Designing an antibody Fv against Novel plant SNARE 13

The target is Novel plant SNARE 13 isoform X4 from Pentapetalae, or possibly one domain of it: MATSLQMSPQVEQILGEIRDNFRFLANGFQRLDKIKDSNRQSKQLEELKDKMVECKRLIKEFDREIKDEEGKNPPEVNKQLNDEKQSMIECAGSKARQGAAR

The starting Fv, numbered sequentially along each chain: VH: EVQLEQSGAELMKPGASVKISCKATGYTLLQEDMEWIKQRPGHSLEWIGEISLKLDYTYYNEKVKGKVTFTADASSNTAYMQLSSLTSEDSAVYYCARSGRPFDYWGQGTTLTVSS VL: DIELTQSPATLSVTPGDSVSLSCRASQSVRQRLHWYQQKSHESPRLLIKYVSQLESGIPSRFSGSGSGTDFTLSINSVETEDFGVYFCQQRKGEPATFGGGTKLDIK

Modelled complex:
């Protein structure tokens, strides 16, 4: 079953921030679709694009932190952390395409 | 074997723009991010920022915001840094470096001289 | 920005001497402190990563120690090829920053 992923407090905090950013983006794009005023819609889109940049920065910080810790972790934990990183990279790409399509 | 080869020295006038290249061999720019560093005579090294092709992401030190633009060409495995509205404060040696956490390979440097 | 203060600014020694170079951070950088060597007319070269890990190909006379905010680069029995400038660098996740450097000169 799901093993308890052994994450340092630093990795866990960064991952939480990334997940918060993804929730903000998902909710933000959903609200964006309901805005009829083109000026307000453009302002909201700009906020979401700024948040996307922050999300990518956090993914880079996540990558740095798990690399710092590679020697301290079992190989299976490192694989799980790298899989999570890759999943977040793909999700960020999907969200960026959502923004660009608008 | 990893190597970073930068374009040659530049002599420029104030107000002009310049583009410095950094060609990577021995790895691809999709594998590791590229960092850019400035070194003025008599000053320390100053991190300018980074480009990640993997994340389609650029990040700039606040001190150079609006001055610098990073691009890259995956097909030629070459990164670029463009400096605009040049002033004498931009006279420096500029390095590219691979982000192997820390900067494990450096280009040879590109000397930029901005003079009237 | 995390400020790194290196001391001394210049250190004059005779080959064979042992030396220590100091780097102090304005706030904790944990273990994300690295050291570079820059010889005259050359680009920087990575010497030590993560405080104390020697980069491949670096002579064992180089060592690093410290934690948090206080860090030291040590050179046991300086050789003529070691003269140049040494920079510390942090990458805790803010803009990366470098110390002002310590110049190692021949006495």
């Amino acid at each position: 079953m799901a093993t308890s992923l052994q994450m340092s407090p630093q990795v866990e905090q960064i991952l939480g921030e990334i997940r918060d950013n993804f929730r903000f983006l998902a909710n933000g794009f959903q609200r964006l679709d309901k805005i009829k005023d083109s000026n307000r819609q453009s302002k909201q889109l700009e906020e979401l694009k700024d948040k996307m940049v922050e999300c990518k920065r956090l993914i880079k910080e996540f990558d740095r932190e798990i690399k710092d810790e590679e020697g301290k972790n079992p190989p299976e934990v490192n694989k799980q952390l790298n899989d999570e990183k890759q999943s977040m990279i793909e999700c960020a790409g999907s969200k960026a395409r959502q923004g660009a399509a608008r | 074997e990893v190597q970073l080869e930068q374009s040659g020295a530049e002599l420029m006038k104030p107000g002009a723009s310049v583009k410095i290249s950094c060609k990577a061999t021995g790895y691809t720019l999709l594998q590791e991010d590229m960092e850019w560093i400035k070194q003025r005579p008599g000053h320390s090294l100053e991190w300018i920022g980074e480009i990640s092709l993997k994340l389609d992401y650029t990040y700039y030190n606040e001190k150079v915001k609006g001055k610098v633009t990073f691009t890259a060409d995956a097909s030629s495995n070459t990164a670029y840094m463009q400096l605009s509205s040049l002033t004498s404060e931009d006279s420096a040696v500029y390095y590219c470096a691979r982000s192997g956490r820390p900067f494990d390979y450096w280009g040879q440097g590109t000397t930029l001289t901005v003079s009237s | 920005d995390i400020e790194l203060t290196q001391s001394p600014a210049t250190l004059s020694v005779t080959p064979g001497d042992s030396v220590s170079l100091s780097c102090r951070a304005s706030q904790s950088v944990r273990q994300r402190l690295h050291w570079y060597q820059q010889k005259s007319h050359e680009s920087p070269r990575l010497l030590i990563k993560y405080v104390s890990q020697l980069e491949s190909g670096i002579p064992s006379r180089f060592s690093g120690s410290g934690s948090g905010t206080d860090f030291t680069l040590s050179i046991n029995s300086v050789e003529t090829e070691d003269f140049g400038v040494y920079f510390c660098q942090q990458r805790k996740g803010e803009p990366a920053t470098f110390g002002g450097g310590t110049k190692l000169d021949i006495k």

All structures and binding outcomes here are computational predictions, and none has been measured.

1. What does VH S52D do in CDR-H2 of the starting design? The variant is predicted to bind more tightly and becomes the current lead. The serine has no consistent contact with the target, whereas the aspartate rests against target K60 and forms a salt bridge with it. A close approach between the like charges of VH K54 and target K85 also disappears. The gain probably comes from placing a short acidic side chain within reach of the positive end of target K60.

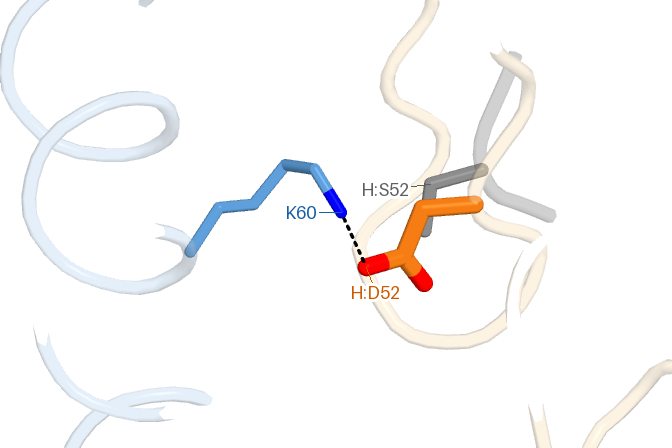
VH S52D beside target K60, with the old side chain in gray, the new one in orange and the target residue in blue. Dashes in these pictures mark polar contacts in a single prediction; the description keeps to bonds found in a majority of the models.

2. How does VH Y57W, farther along CDR-H2, compare with the current lead? It is predicted to bind more weakly, so the tyrosine stays. That ring lies against target K56, R57 and K60, whose long side chains offer hydrocarbon surface as well as charge. Tryptophan keeps target K56 and reaches A92, but leaves R57 and K60. The binder also shifts, and VH L55 loses its backbone hydrogen bond to target K56 and its packing against I59 and K60. The larger ring seems to fit only by unsettling the loop.

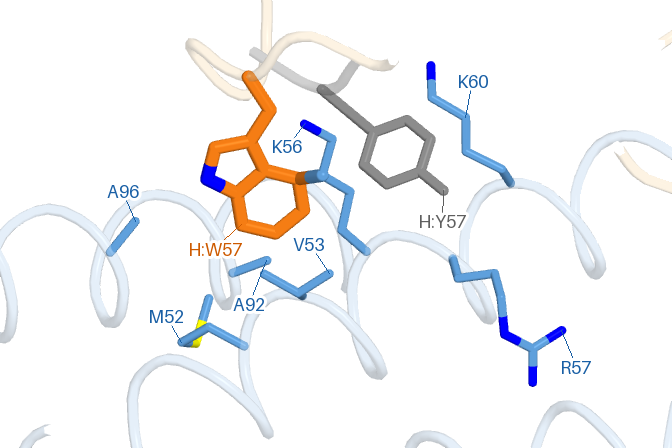
VH Y57W among target residues including K56, R57, K60 and A92.

3. What follows from VL Y50E in CDR-L2? Predicted binding is weaker, and the mutation is dropped. The tyrosine donates a hydrogen bond to target D68. Glutamate normally cannot do so, and it sets its own negative charge near that aspartate. Exchanging an attraction for a repulsion is the likely cost.

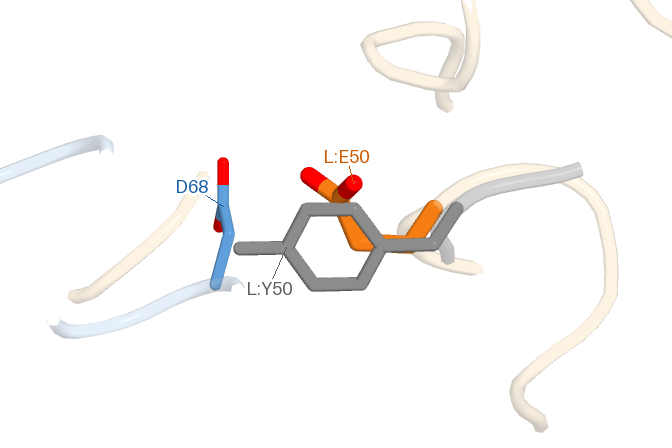
VL Y50E next to target D68.

4. What happens when VH D52E, L55F and Y57T are combined with VL Y50F? This variant is predicted to bind more weakly, in a different pose, and is set aside. VH E52 keeps the salt bridge to target K60 and adds one to K56. However, VH F55 makes none of the leucine's contacts with target K56, I59, K60 and I89, and VH T57 only grazes target K56. VL F50 lacks the hydroxyl that bonded to target D68 and has no lasting contact. The added charge pair apparently cannot make up for these losses, though no single mutation can be blamed.

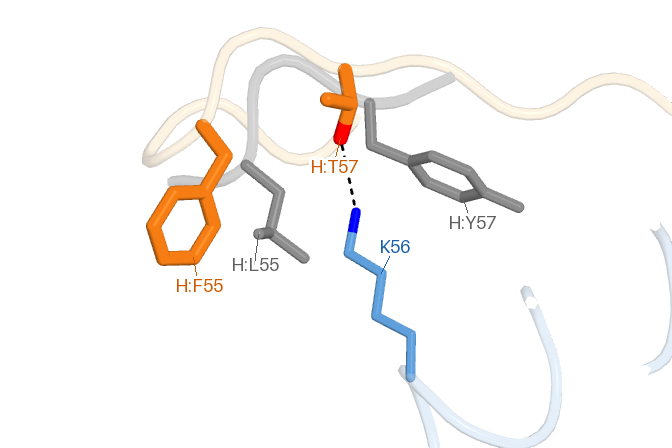
VH L55F and Y57T near target K56, with the old binder laid onto the new pose.

5. What is the effect of VH E50I in CDR-H2? The variant is predicted to bind about as tightly as the current lead, which keeps its glutamate. That residue forms salt bridges with target K60 and R64, both of which isoleucine merely brushes. Meanwhile, VL R32 no longer sits close to the like charge of target R64. This relief may offset the loss, and VH D33 and D52 may already satisfy target K60. A salt bridge seen in a model need not bring a net benefit.

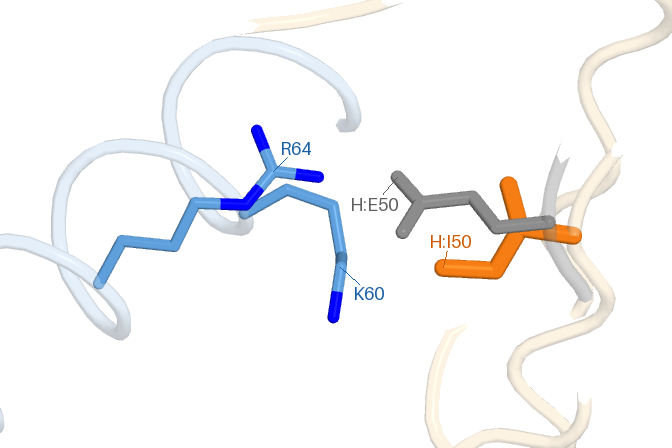
VH E50I with target K60 and R64.

6. How does the design respond to VH L55V in CDR-H2? It is predicted to bind more weakly, and leucine is retained. Valine preserves the backbone hydrogen bond to target K56 and still meets K60 and I89, but it no longer reaches I59. Both side chains are hydrophobic, so the difference probably lies in length and shape: leucine covers more of this nonpolar patch.

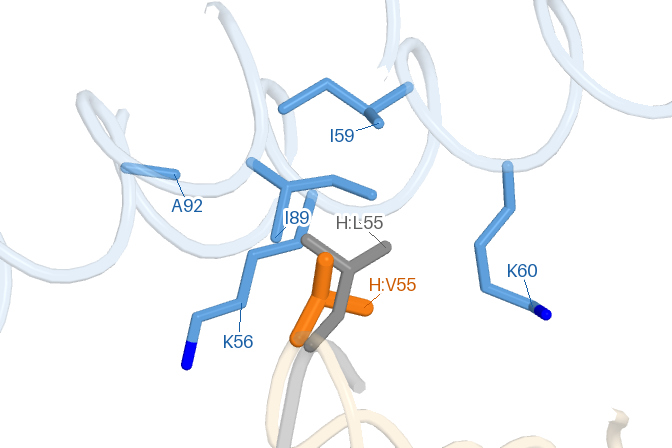
VH L55V with target K56, I59, K60, I89 and A92.

7. What about VH D52F? The model predicts much weaker binding, so the aspartate remains. Phenylalanine cannot form the salt bridge to target K60 and makes only glancing contact with it. Nearby VH L55 also loses its packing against that lysine. The bulky ring probably does two kinds of harm, removing a charge partner and disturbing the fit of a neighbor.

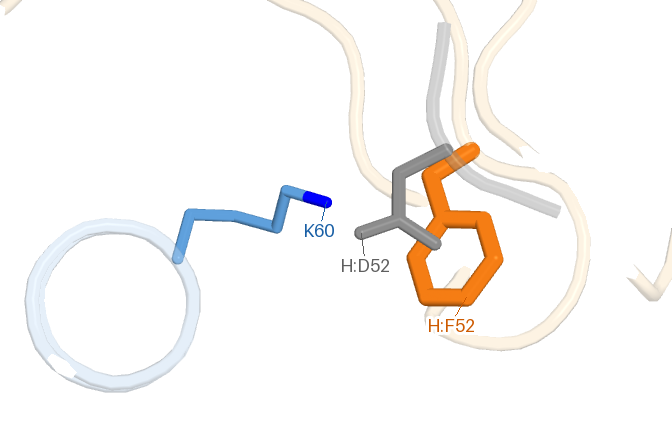
VH D52F beside target K60.

8. What does VL K92L change in CDR-L3? This variant is predicted to bind more tightly and takes over as the current lead. The lysine only skims target E61, and the leucine only skims target R64. Elsewhere, VH Y57 loses its contact with target R57. These contacts do not explain the gain. Removing a positive charge near the arginine, or changing how the loop sits, might contribute.

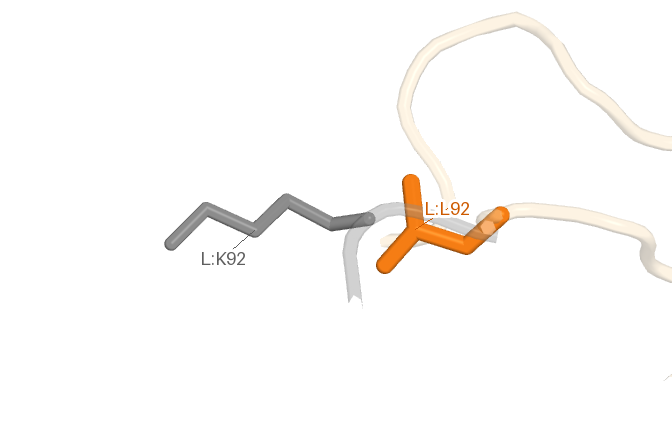
VL K92L, with no target residue near enough to be drawn.

9. How does VH L55E fare on this background? It is predicted to bind far more weakly and is discarded. The model cannot place the variant on the target with confidence, so there are no new contacts to read. The leucine lies against target I59, I89 and the side chain of K60. Although lysines are nearby, pressing a carboxylate against the isoleucines would strip away its water, which probably makes this a poor place for a charge.

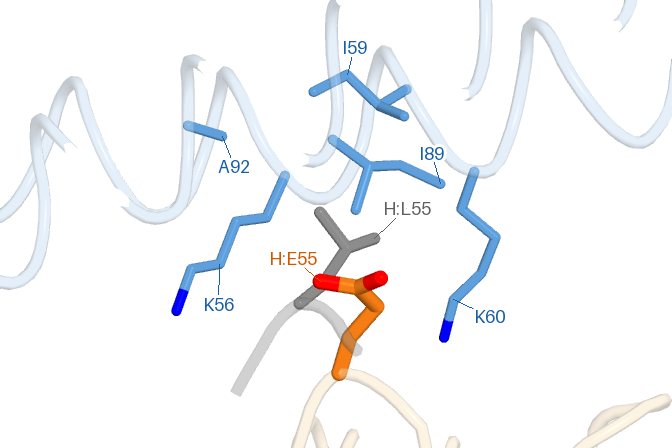
VH L55E shown with target K56, I59, K60, I89 and A92.

10. What happens with VH D52S, which restores the starting residue? Binding is predicted to be weaker, and the current lead keeps VH D52. The salt bridge to target K60 vanishes, and serine again finds no regular partner. VH Y57 regains its contact with target R57, apparently without making up the difference. This mirrors variant 1 and supports the value of the aspartate with either lysine or leucine at VL 92.

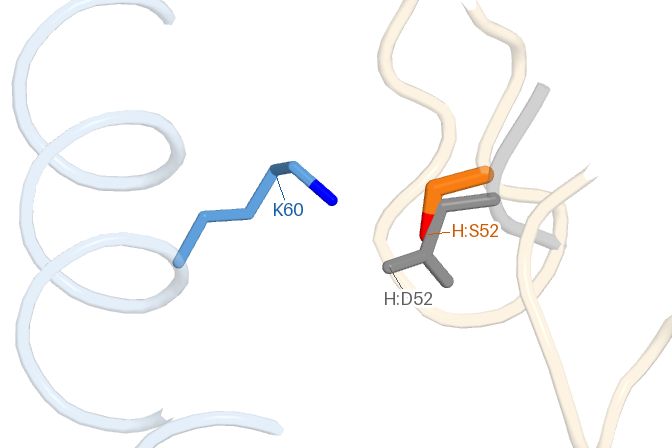
VH D52S next to target K60.

11. What comes of making VH L55Y and R101E together with VL R30Y and L92W? The combination is predicted to bind much more weakly and is not carried forward. No reliable pose emerges, so only the old contacts offer clues. VH L55 covers the patch at target I59 and I89, and VL R30 in CDR-L1 forms salt bridges with target E65 and D68. VH R101 in CDR-H3 leans against target K67 despite their like charges, while VL L92 hardly meets the target. Disturbing both the hydrophobic patch and the pairing with the target's acids could explain the result, but the mutations cannot be judged separately.

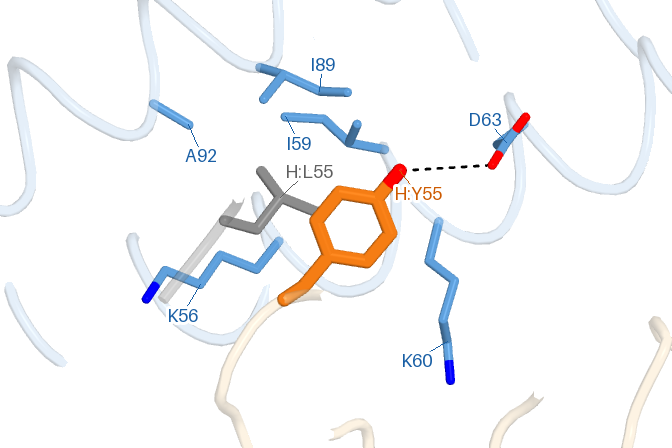
VH L55Y shown with target residues including I59, K60, D63 and I89.

12. How do VH T28S, E32Y, L53V and G100D perform together? The variant is predicted to bind more tightly, and all four mutations pass into the current lead. None of these positions has a persistent target contact beforehand, since the starting design's salt bridge from VH E32 to target K67 has already gone. Afterward, only VH D100 in CDR-H3 reaches the target, lightly touching K67. Elsewhere, VH Y57 returns to target R57 and VL Y50 settles against target K67, while VH E50 loses its salt bridge to target K60 and VH R101 nears the like charge of target K85. The gain may come indirectly from how the loops sit, but the contacts give no clear explanation and no single mutation can take the credit.

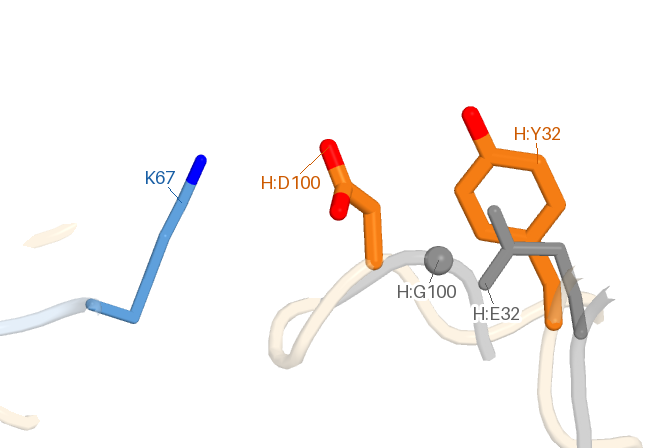
VH G100D and E32Y, with target K67.

13. What does VH Q31N do in CDR-H1? Predicted binding is essentially unchanged, and the current lead stays as it is. Neither glutamine nor asparagine makes a sustained contact with the target. Shortening an amide side chain that has no partner there would be expected to matter little.

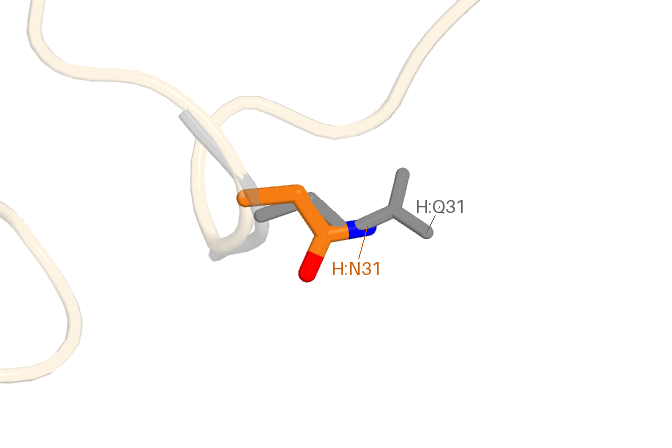
VH Q31N, with no target residue within drawing range.

14. And VL V51A in CDR-L2? It is predicted to bind about as well as the current lead and is not adopted. Although this position adjoins VL Y50, neither valine nor alanine engages the target. The loop appears to tolerate the smaller side chain.

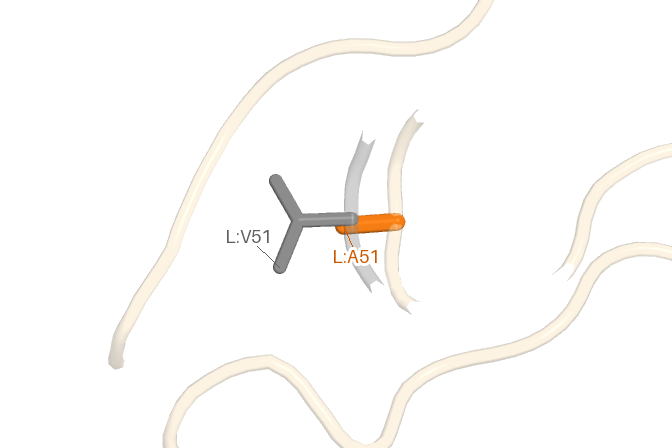
VL V51A, with no target residue close enough to show.

15. What results from VH D33S and L55F combined with VL R91K and E94W? The variant is predicted to bind far more weakly, and the current lead stands. In CDR-H1, VH S33 offers target K60 a hydrogen bond in place of a salt bridge. VH F55 meets target I59, K60 and D63, but gives up I89 and the backbone bond to K56. In CDR-L3, VL K91 avoids the arginine's close approach to target R64, and VL W94 lies against target V53, E54 and R57, where the glutamate had only faint contact with R57 and R64. The binder shifts, gaining salt bridges from VH D56 to target K56 and from VH D100 to target R64, plus a hydrogen bond from VH Y57 to target K60. In exchange, VH K54 leaves target Q86 and I89, and VH R101 loses a salt bridge to target D63. The new contacts seem a poor substitute for the old arrangement, though the blame cannot be divided among the mutations.

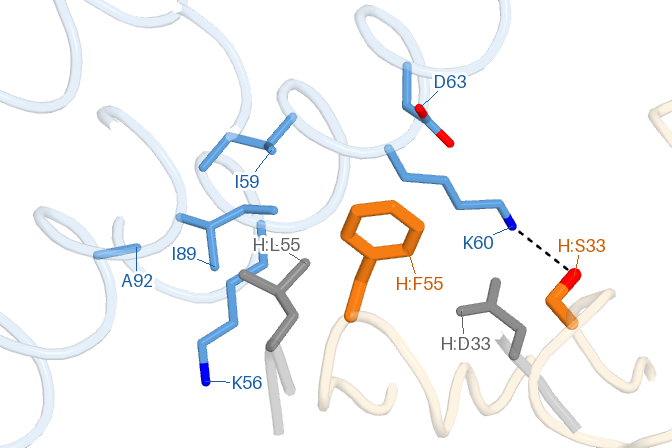
VH L55F and D33S with target K56, I59, K60, D63, I89 and A92.

16. How does VH L55G compare? Much weaker binding is predicted, so leucine stays. Glycine keeps the backbone hydrogen bond to target K56 but has no side chain to lay against K56, I59, K60 or I89. VH K54 also loses touch with target I89. New packing between VH D52 and target K60 and a salt bridge from VL E94 to target R64 do not appear to compensate. Together with the valine and glutamate variants, this suggests that the leucine's hydrophobic bulk is what counts, although glycine may also loosen the loop.

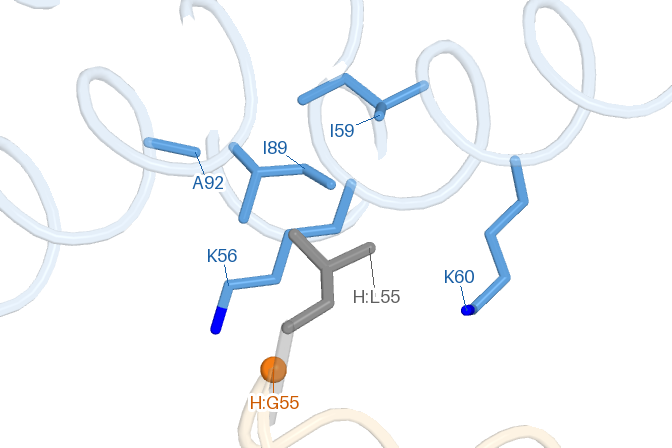
VH L55G with target K56, I59, K60, I89 and A92.

17. What happens when VH K54D is joined by VL R30D, R32Q and G93A? This set is predicted to bind far more weakly and is left behind. The model finds no dependable placement for it. In the current lead, VH K54 hydrogen-bonds to target Q86 and rests against I89, while VL G93 only grazes target R64. VL R30 and R32 both form salt bridges with target E65 and D68, and VL R32 also lies along target R64 despite their like charges. Removing both arginines and putting an acid opposite the target's acids is a plausible cause, but the variant does not isolate it.

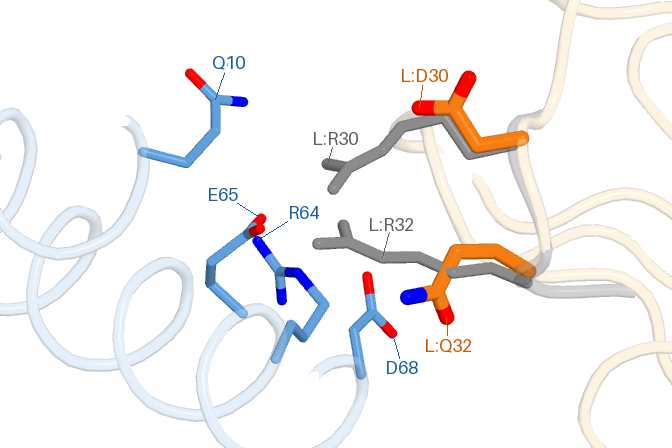
VL R32Q and R30D near target R64, E65 and D68, with the variant laid onto the earlier design's pose.

18. What is the effect of VL Q31K in CDR-L1? The predicted binding stays about level, and the glutamine is kept. The position lies between VL R30 and R32, yet neither glutamine nor lysine holds a contact with the target. An added positive charge seems to bring little when it does not reach an acidic partner.

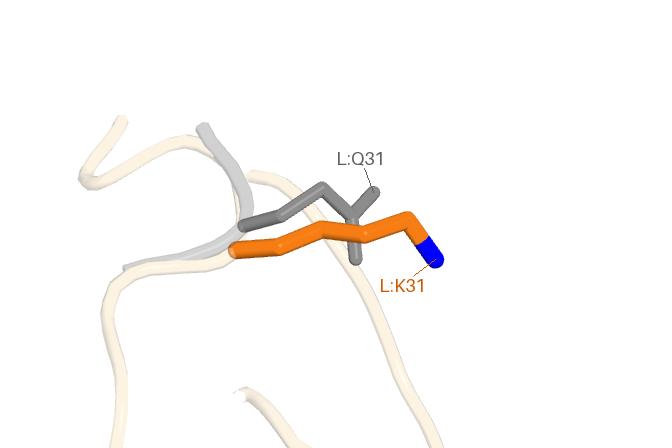
VL Q31K, with no target residue near enough to appear.

The best design overall is variant 12, which carries VH T28S, E32Y, S52D, L53V and G100D along with VL K92L. It is predicted to bind much more tightly than the starting Fv, and its modelled interface is moderately confident.

Its sequence is: VH: EVQLEQSGAELMKPGASVKISCKATGYSLLQYDMEWIKQRPGHSLEWIGEIDVKLDYTYYNEKVKGKVTFTADASSNTAYMQLSSLTSEDSAVYYCARSDRPFDYWGQGTTLTVSS VL: DIELTQSPATLSVTPGDSVSLSCRASQSVRQRLHWYQQKSHESPRLLIKYVSQLESGIPSRFSGSGSGTDFTLSINSVETEDFGVYFCQQRLGEPATFGGGTKLDIK

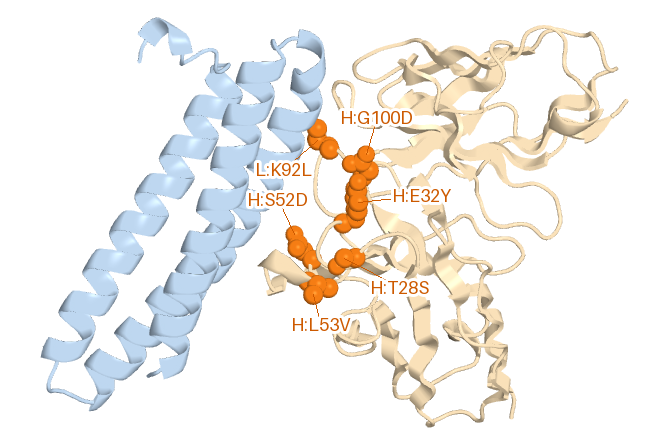
The whole final complex, with the target in pale blue, the binder in pale orange and the side chains that differ from the start as orange spheres.

What does this target want from a binder? On its helical surface, the predictions favor a closely fitted CDR-H2 with charges matched around it. The best supported choices are leucine at VH 55, covering target I59 and I89 and the side chains of K56 and K60, and aspartate at VH 52, pairing with target K60. Tyrosine is preferred to tryptophan at VH 57, where it lies across target K56, R57 and K60. At VL 50, near target K67 and D68, tyrosine is preferred to glutamate.

The model also uses an acid at VH 33 for target K60, lysine at VH 54 for target Q86 and I89, and arginine at VH 101 for target D63. Arginines at VL 30 and 32 pair with target E65 and D68. These residues look worth keeping, though they were changed only in combinations. VL K92L and the mutations of variant 12, taken as a group, are favored without a clear structural reason, while the substitutions tried at VH 31, VH 50, VL 31 and VL 51 make little predicted difference.

The predictions argue against shortening or charging VH 55, against serine or phenylalanine at VH 52, and against placing an acid opposite target D68. Every combination with an aromatic ring at VH 55 also fares worse in the model. Above all, they favor preserving the fit of CDR-H2, since variants that disturb it are predicted to bind more weakly even when they gain salt bridges.